The target is dynein light chain: MSDAKVESPAAANAPANGTKPVERKVVVKSVDMSDEMRTDAIKIITDAFDANTIEKDIAANIKRECDRKFGATWHVIVGRNFGSYVTHETKHFLFLYVDQTAVMIFKSG

The starting nanobody, numbered sequentially along its chain, is: QVQLQESGGGTVQPGGSLKLSCSAAPESYAFLIGMGWFRQAPGQEREFVAGISLVSGSTYYADSVKGRFTISRDNAMNAVYLQMNSVKAEDTAVYYCAATHWVRITRRPEKYAYWGQGTQVTVSS

Here is the predicted structure of the unmutated complex.
């Protein structure tokens, strides 16, 4: 009498879709931007943090998406402790924190 | 420092409708990431009712109000609304508007940084 049987992984062990949503806190510090553009820019920024971990890659992602969506030329700084002094096109500036990381975006050129 | 102002509360018959409003000054509203409604009945803890992301427009509802209440926003008016339809006696409560910096709307009141003073909704025959 033999009853060896290999059981496939149960559905309860199916790959979770599996990534918990990352909780992110966004604190806007300074804005000179239309309401519609601000909404779109914050989405671009938060998506970039979801997709990247290195600050340089986050900044590059944001820059490319802003150029694509709003037209060239955007500049992006991502980091924790920096001073800044920039000139930007009117209505094309946003400075905010994602958690403890500062993000400054502006259009110039 | 953000001041939220609720309005629209009052008395409504069971099965009726009521619309609540919550507004903020334009400069405050521009900095908000999400808004929601909580309610507190006498002797009960404050409970989540509905929320909306001011970034994505995504809406969230407590199971007890799903299908009956609708949250919406009007950025031009710097306001969020709660349309309450098919109201029941158990909807009687003080309704609080609240605002959060967290991108993901949450049922947890401690994640909300700003609160209104509340508006009474009474469902009575």
């Amino acid at each position: 009498m033999s009853d060896a049987k290999v059981e496939s992984p149960a559905a309860a062990n199916a790959p979770a879709n599996g990534t918990k949503p990352v909780e992110r806190k966004v604190v806007v510090k300074s804005v000179d931007m239309s309401d519609e553009m601000r909404t779109d820019a914050i989405k671009i920024i938060t998506d970039a943090f979801d997709a990247n971990t290195i600050e340089k890659d986050i900044a590059a992602n944001i820059k490319r998406e802003c150029d694509r969506k709003f037209g060239a030329t955007w500049h992006v700084i991502v980091g924790r402790n920096f001073g800044s002094y920039v000139t930007h096109e009117t209505k094309h500036f946003l400075f905010l924190y994602v958690d403890q990381t500062a993000v400054m975006i502006f259009k110039s050129g | 420092q953000v001041q939220l102002q609720e309005s629209g509360g009052g008395t409504v018959q069971p099965g009726g409708s009521l619309k609540l409003s919550c507004s903020a000054a334009p400069e405050s509203y521009a900095f908000l990431i999400g808004m929601g409604w909580f309610r507190q009945a006498p002797g009960q803890e404050r409970e989540f009712v509905a929320g909306i992301s001011l970034v994505s427009g995504s809406t969230y509802y407590a199971d007890s109000v799903k299908g009956r209440f609708t949250i919406s926003r009007d950025n031009a008016m710097n306001a969020v609304y709660l349309q309450m339809n098919s109201v029941k006696a158990e909807d009687t409560a003080v309704y609080y508007c609240a605002a959060t910096h967290w991108v993901r709307i949450t049922r947890r009141p401690e994640k909300y940084a700003y609160w209104g003073q509340g508006t009474q909704v009474t469902v009575s025959s």

All structures and binding changes here come from a model's predictions, not from measurements.

The first mutant, I33->T + L54->K, is predicted to weaken binding. In the starting binder, I33 of CDR1 rests against target V26, and L54 of CDR2 grazes target T39. The mutant cannot be placed reliably on the target. Making these hydrophobic side chains polar may spoil their fit, but either edit could be responsible.

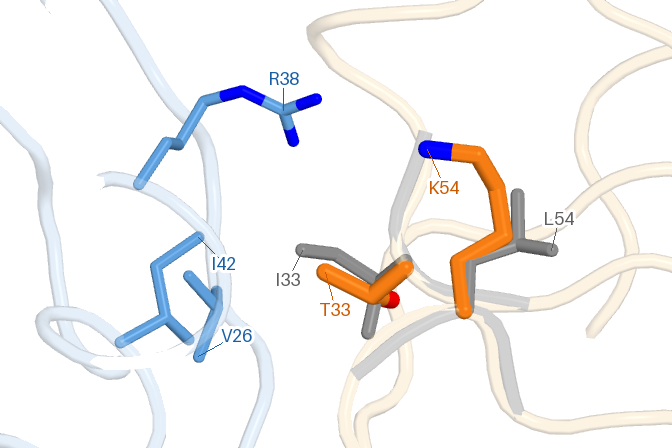
I33->T + L54->K overlaid on the earlier pose, with old side chains gray, new ones orange and target V26, R38 and I42 blue. These views use one predicted model apiece and draw its polar contacts as dashes; the text goes by what most predictions agree on, which may be fewer bonds.

With W102->Y, predicted affinity is higher, and this mutant becomes the running best. The CDR3 tryptophan lies across target E23, R24 and K25, whereas the smaller tyrosine, in a shifted pose, leans only on K25. The contacts do not explain the gain.

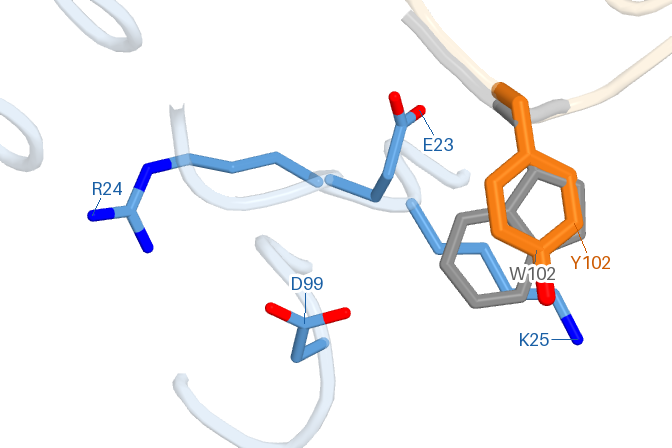
W102->Y beside target E23, R24, K25 and D99.

F31->L + I33->G + L54->M + R104->G is predicted to diminish binding sharply. Beforehand, binder F31 covers target V28 and V31, and I33 meets target V26, while L54 and R104 make only glancing contact. No dependable pose emerges for the mutant. Stripping hydrophobic bulk from CDR1 is a plausible cause, though the glycines could also loosen their loops.

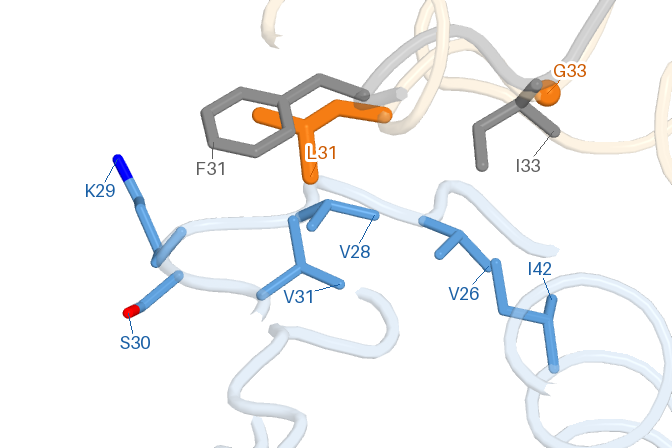
F31->L + I33->G overlaid on the earlier pose, near target V26, V28 and V31.

V55->I is predicted to boost binding and is carried forward. The pose shifts, but this CDR2 position stays against I42 and K43 on the target's helix. Isoleucine keeps valine's branched shape and adds a carbon, which may better fill the space beside target I42 and the nonpolar stem of K43.

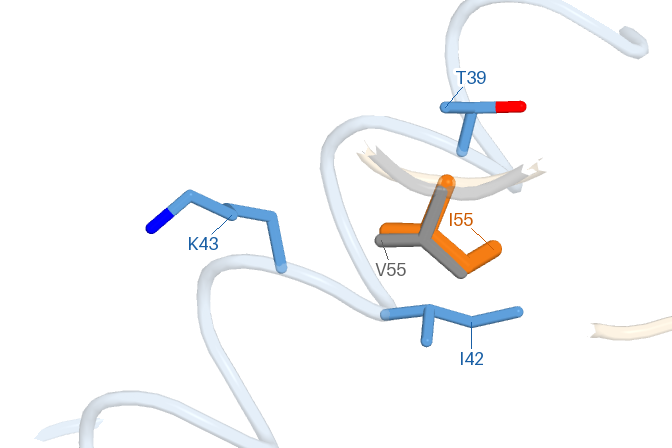
V55->I near target T39, I42 and K43, with the old binder overlaid on the new pose.

V103->L is predicted to be harmless but brings no gain, so valine stays. Both versions of this CDR3 residue form a backbone-to-backbone hydrogen bond with target R24. Valine also nestles against target R24 and V26, while the longer leucine reaches target T46 instead, apparently an even trade.

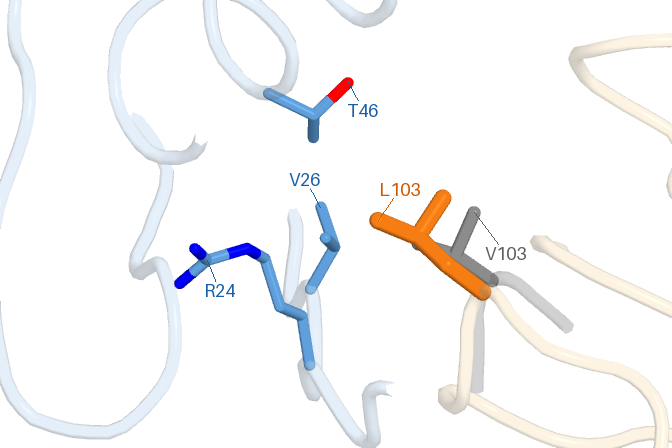
V103->L among target R24, V26 and T46.

For Y102->V, predicted affinity is much lower. In the running best, the tyrosine now lies against target E23 and K25, but with valine the model finds no convincing placement. A short, branched side chain probably cannot cover the long stems of those residues as a flat ring does.

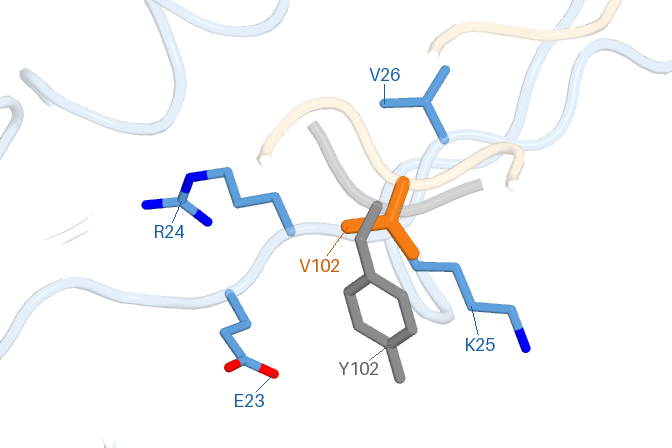
Y102->V overlaid on the earlier pose, near target E23, R24, K25 and V26.

Y102->G is predicted to be very harmful. Glycine removes the side chain that meets target E23 and K25, and the binder's position again becomes uncertain. Added flexibility may contribute, but the valine result suggests that the missing aromatic ring is the shared problem.

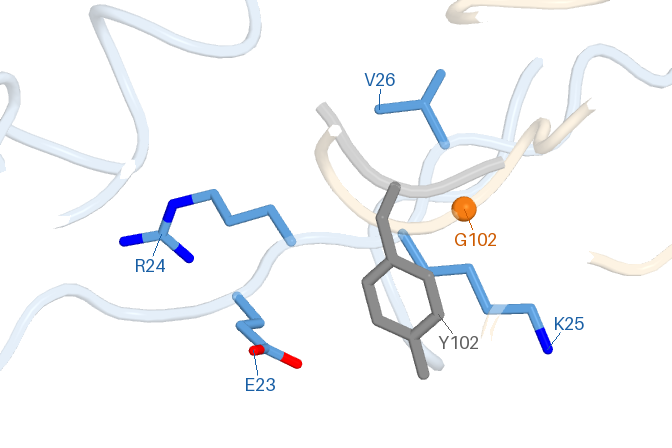
Y102->G overlaid on the earlier pose, near target E23, R24, K25 and V26.

R104->K leaves predicted affinity about the same and is not kept. The CDR3 arginine rests on V22 in a target loop, and lysine, in a shifted pose, only brushes it. That packing seems to matter little, at least while the positive charge is retained.

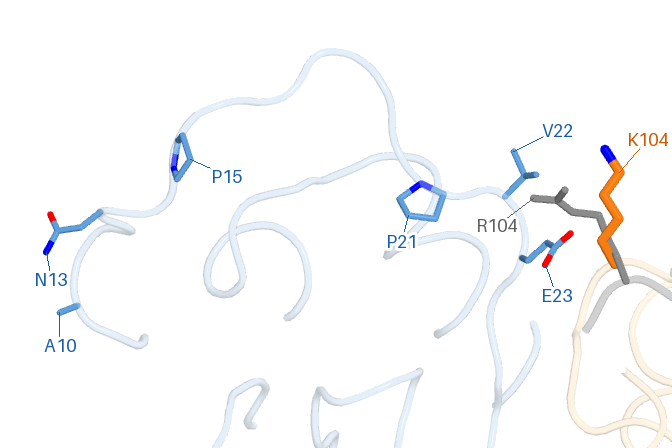
R104->K near target P21, V22 and E23.

S28->A + Y60->N + Y102->W + V103->L is predicted to strengthen binding, and all four edits enter the running best. Binder positions 28 and 60 have no consistent target contact before or after. The restored tryptophan adds target R24 to its contacts with E23 and K25, while L103 keeps its hold on R24 and exchanges target V26 for T46. The pose shifts, costing binder H101 a hydrogen bond to the backbone of target V26, and binder K111 its salt bridge with target E23. No single edit can be credited with the net gain.

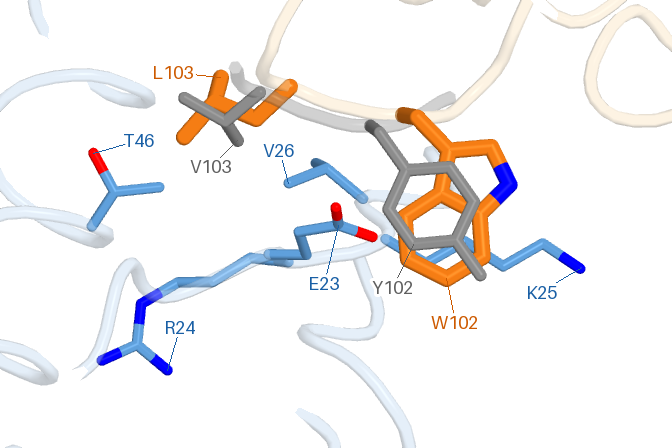
Y102->W + V103->L beside target E23, R24, K25, V26 and T46.

Predicted affinity is lower with L32->V + L54->Q + L103->T + R104->K. Binder position 32 loses its faint touch on target R38, and position 54 still skims target T39. T103 gains a hydrogen bond to the backbone of target R24 but no longer reaches T46, while K104 settles against target E23. The new contacts may not repay the loss of hydrophobic surface, though the edits cannot be separated.

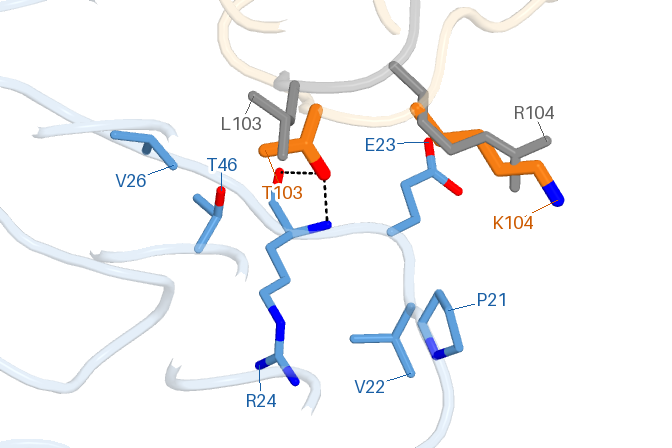
L103->T + R104->K near target V22, E23, R24 and T46.

L54->T is predicted to be harmful. Leucine and threonine both just graze target T39, so the contacts offer no explanation. Leucine may help shape CDR2, and its loss could have contributed to the earlier mutants that replaced it.

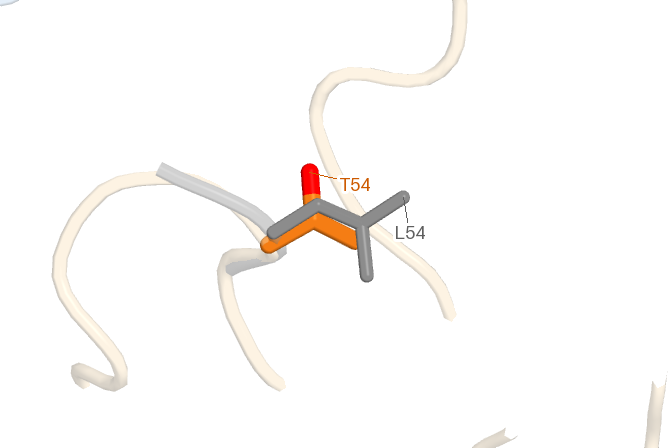
L54->T, with no target residue close enough to be drawn.

F31->R + R104->P is predicted to be helpful, and both edits are kept. Binder F31 sits on target V28 and V31; arginine retains the V28 contact and donates hydrogen bonds to the backbone of target V28 and K29. A strand with free carbonyls suits this pairing of a nonpolar stem and a polar tip. Meanwhile, P104 presses against target E23, where R104 only brushed P21 and V22, and binder L103 loses its packing against target R24 and T46. Either edit, or both, could supply the gain.

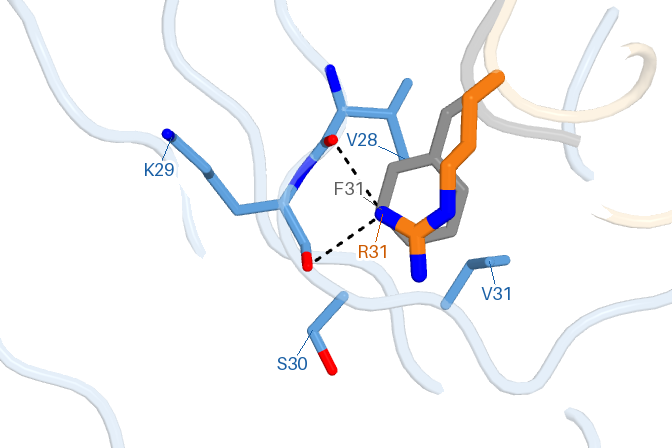
F31->R beside target V28, K29, S30 and V31.

I55->M + L103->I is predicted to diminish binding. Methionine gives up target I42 and K43 for T39, while I103 keeps the backbone bond to target R24 and adds contact with V26. Leaving the helix patch is a plausible cost, but the edit at 103 may share the blame.

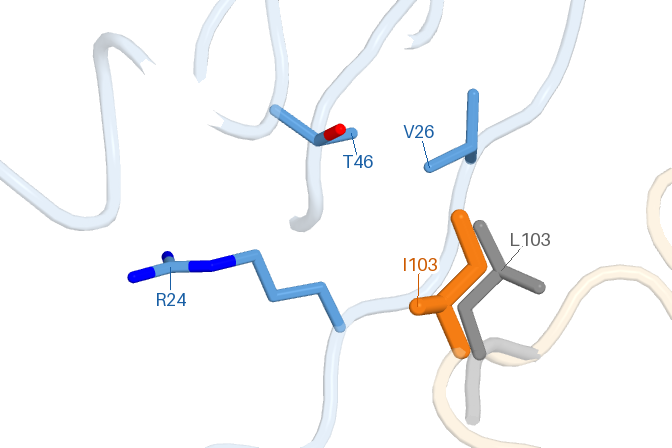
L103->I among target R24, V26 and T46.

With L103->I + P104->K, predicted affinity is lower. Isoleucine preserves the backbone bond and adds packing against target R24, V26 and T46, and lysine meets target E23 as proline did. The richer contacts do not account for the loss, which may instead reflect a change in the loop's preferred shape.

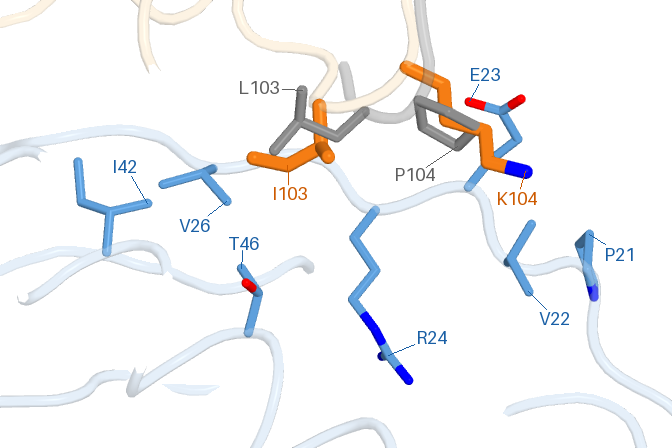
L103->I + P104->K near target E23, R24, V26 and T46.

P104->L is predicted to weaken binding. Leucine lies against target P21 instead of E23. Binder L103 regains target T46 and binder K111 regains its salt bridge with E23, yet these do not compensate. Proline's ring restricts the backbone, so it may hold CDR3 in a useful shape that leucine cannot enforce.

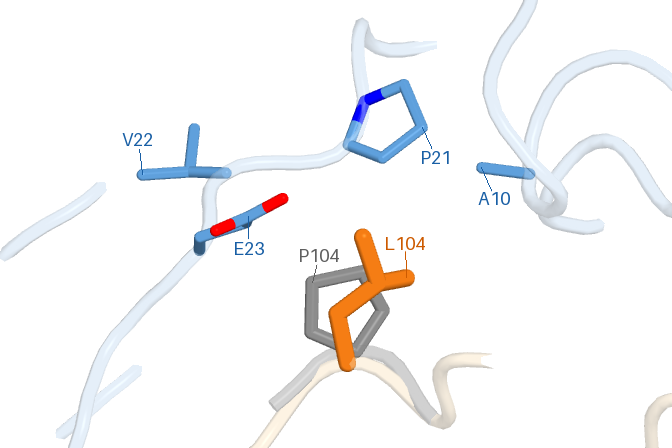
P104->L near target P21, V22 and E23, with the old binder overlaid on the new pose.

P104->E is predicted to be harmful. Proline's close contact with target E23 gives way to light touches on P21, V22 and E23, although the same L103 and K111 contacts return. Repulsion between the glutamates may contribute, but since uncharged leucine also falls short, losing proline's shape is the simpler inference.

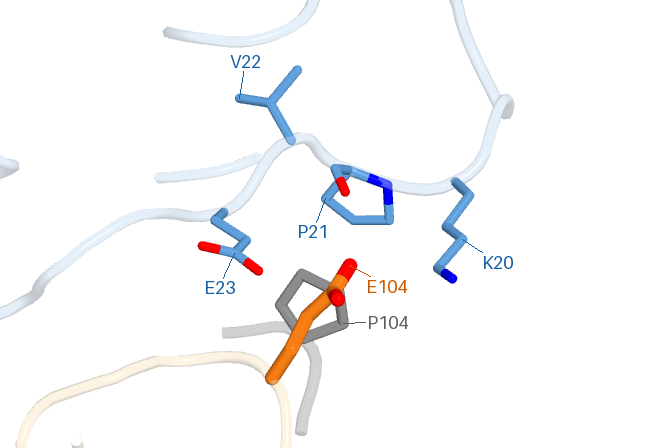
P104->E near target K20, P21, V22 and E23.

W102->Y, made on the current running best, leaves predicted affinity essentially unchanged, so tryptophan stays. Tyrosine keeps target E23 and K25 but lets go of R24, and binder K111 recovers its salt bridge with E23. The same edit is predicted to help the starting design, so the choice between these rings appears to depend on their surroundings.

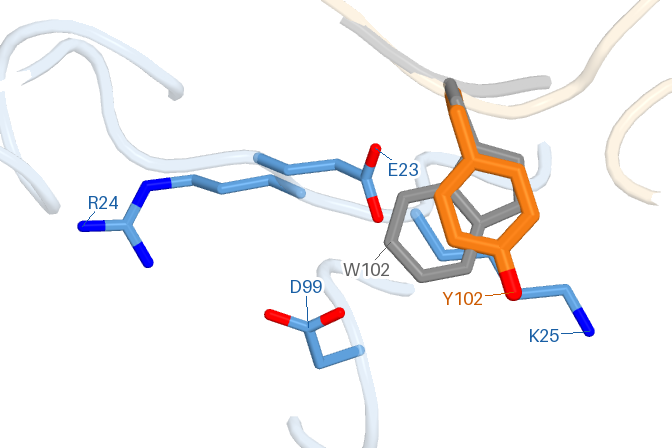
W102->Y beside target E23, R24, K25 and D99.

The best design overall carries S28->A + F31->R + V55->I + Y60->N + V103->L + R104->P. Its predicted affinity is far higher than the starting nanobody's, and its interface is modelled with moderate confidence. Its sequence is: QVQLQESGGGTVQPGGSLKLSCSAAPEAYARLIGMGWFRQAPGQEREFVAGISLISGSTNYADSVKGRFTISRDNAMNAVYLQMNSVKAEDTAVYYCAATHWLPITRRPEKYAYWGQGTQVTVSS

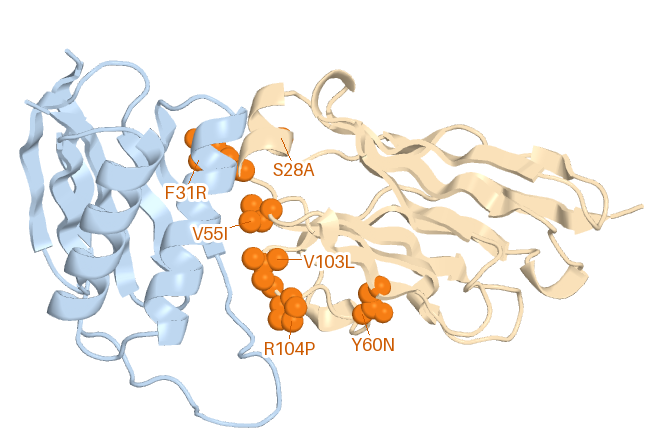
The final complex, with the target pale blue, the binder pale orange and side chains that differ from the start as orange spheres.

The predictions favor a binder that follows the target's loop and strand from E23 to K29 while also touching its helix. Along that stretch, binder H101 and L103 pair backbone to backbone with target V26 and R24, H101 also rests on target K25 and V27, and binder R108 forms a salt bridge with target E23. Position 102 calls for an aromatic ring, either tryptophan or tyrosine, while 103 accepts valine or leucine and 104 does best with proline. In CDR1, the favored design puts hydrophobic I33 on target V26 and offers R31 to the strand's backbone, though neither is tested alone. At the helix, the backbone of binder A30 bonds to target R38, and isoleucine at 55 suits target I42 and K43.

The predictions argue against small residues at binder position 102, against replacing P104 with leucine or glutamate, and against disturbing L54, however marginal its contact looks. Mutants that shrink I33 or put isoleucine at 103 also have lower predicted affinity, though always in the company of other edits.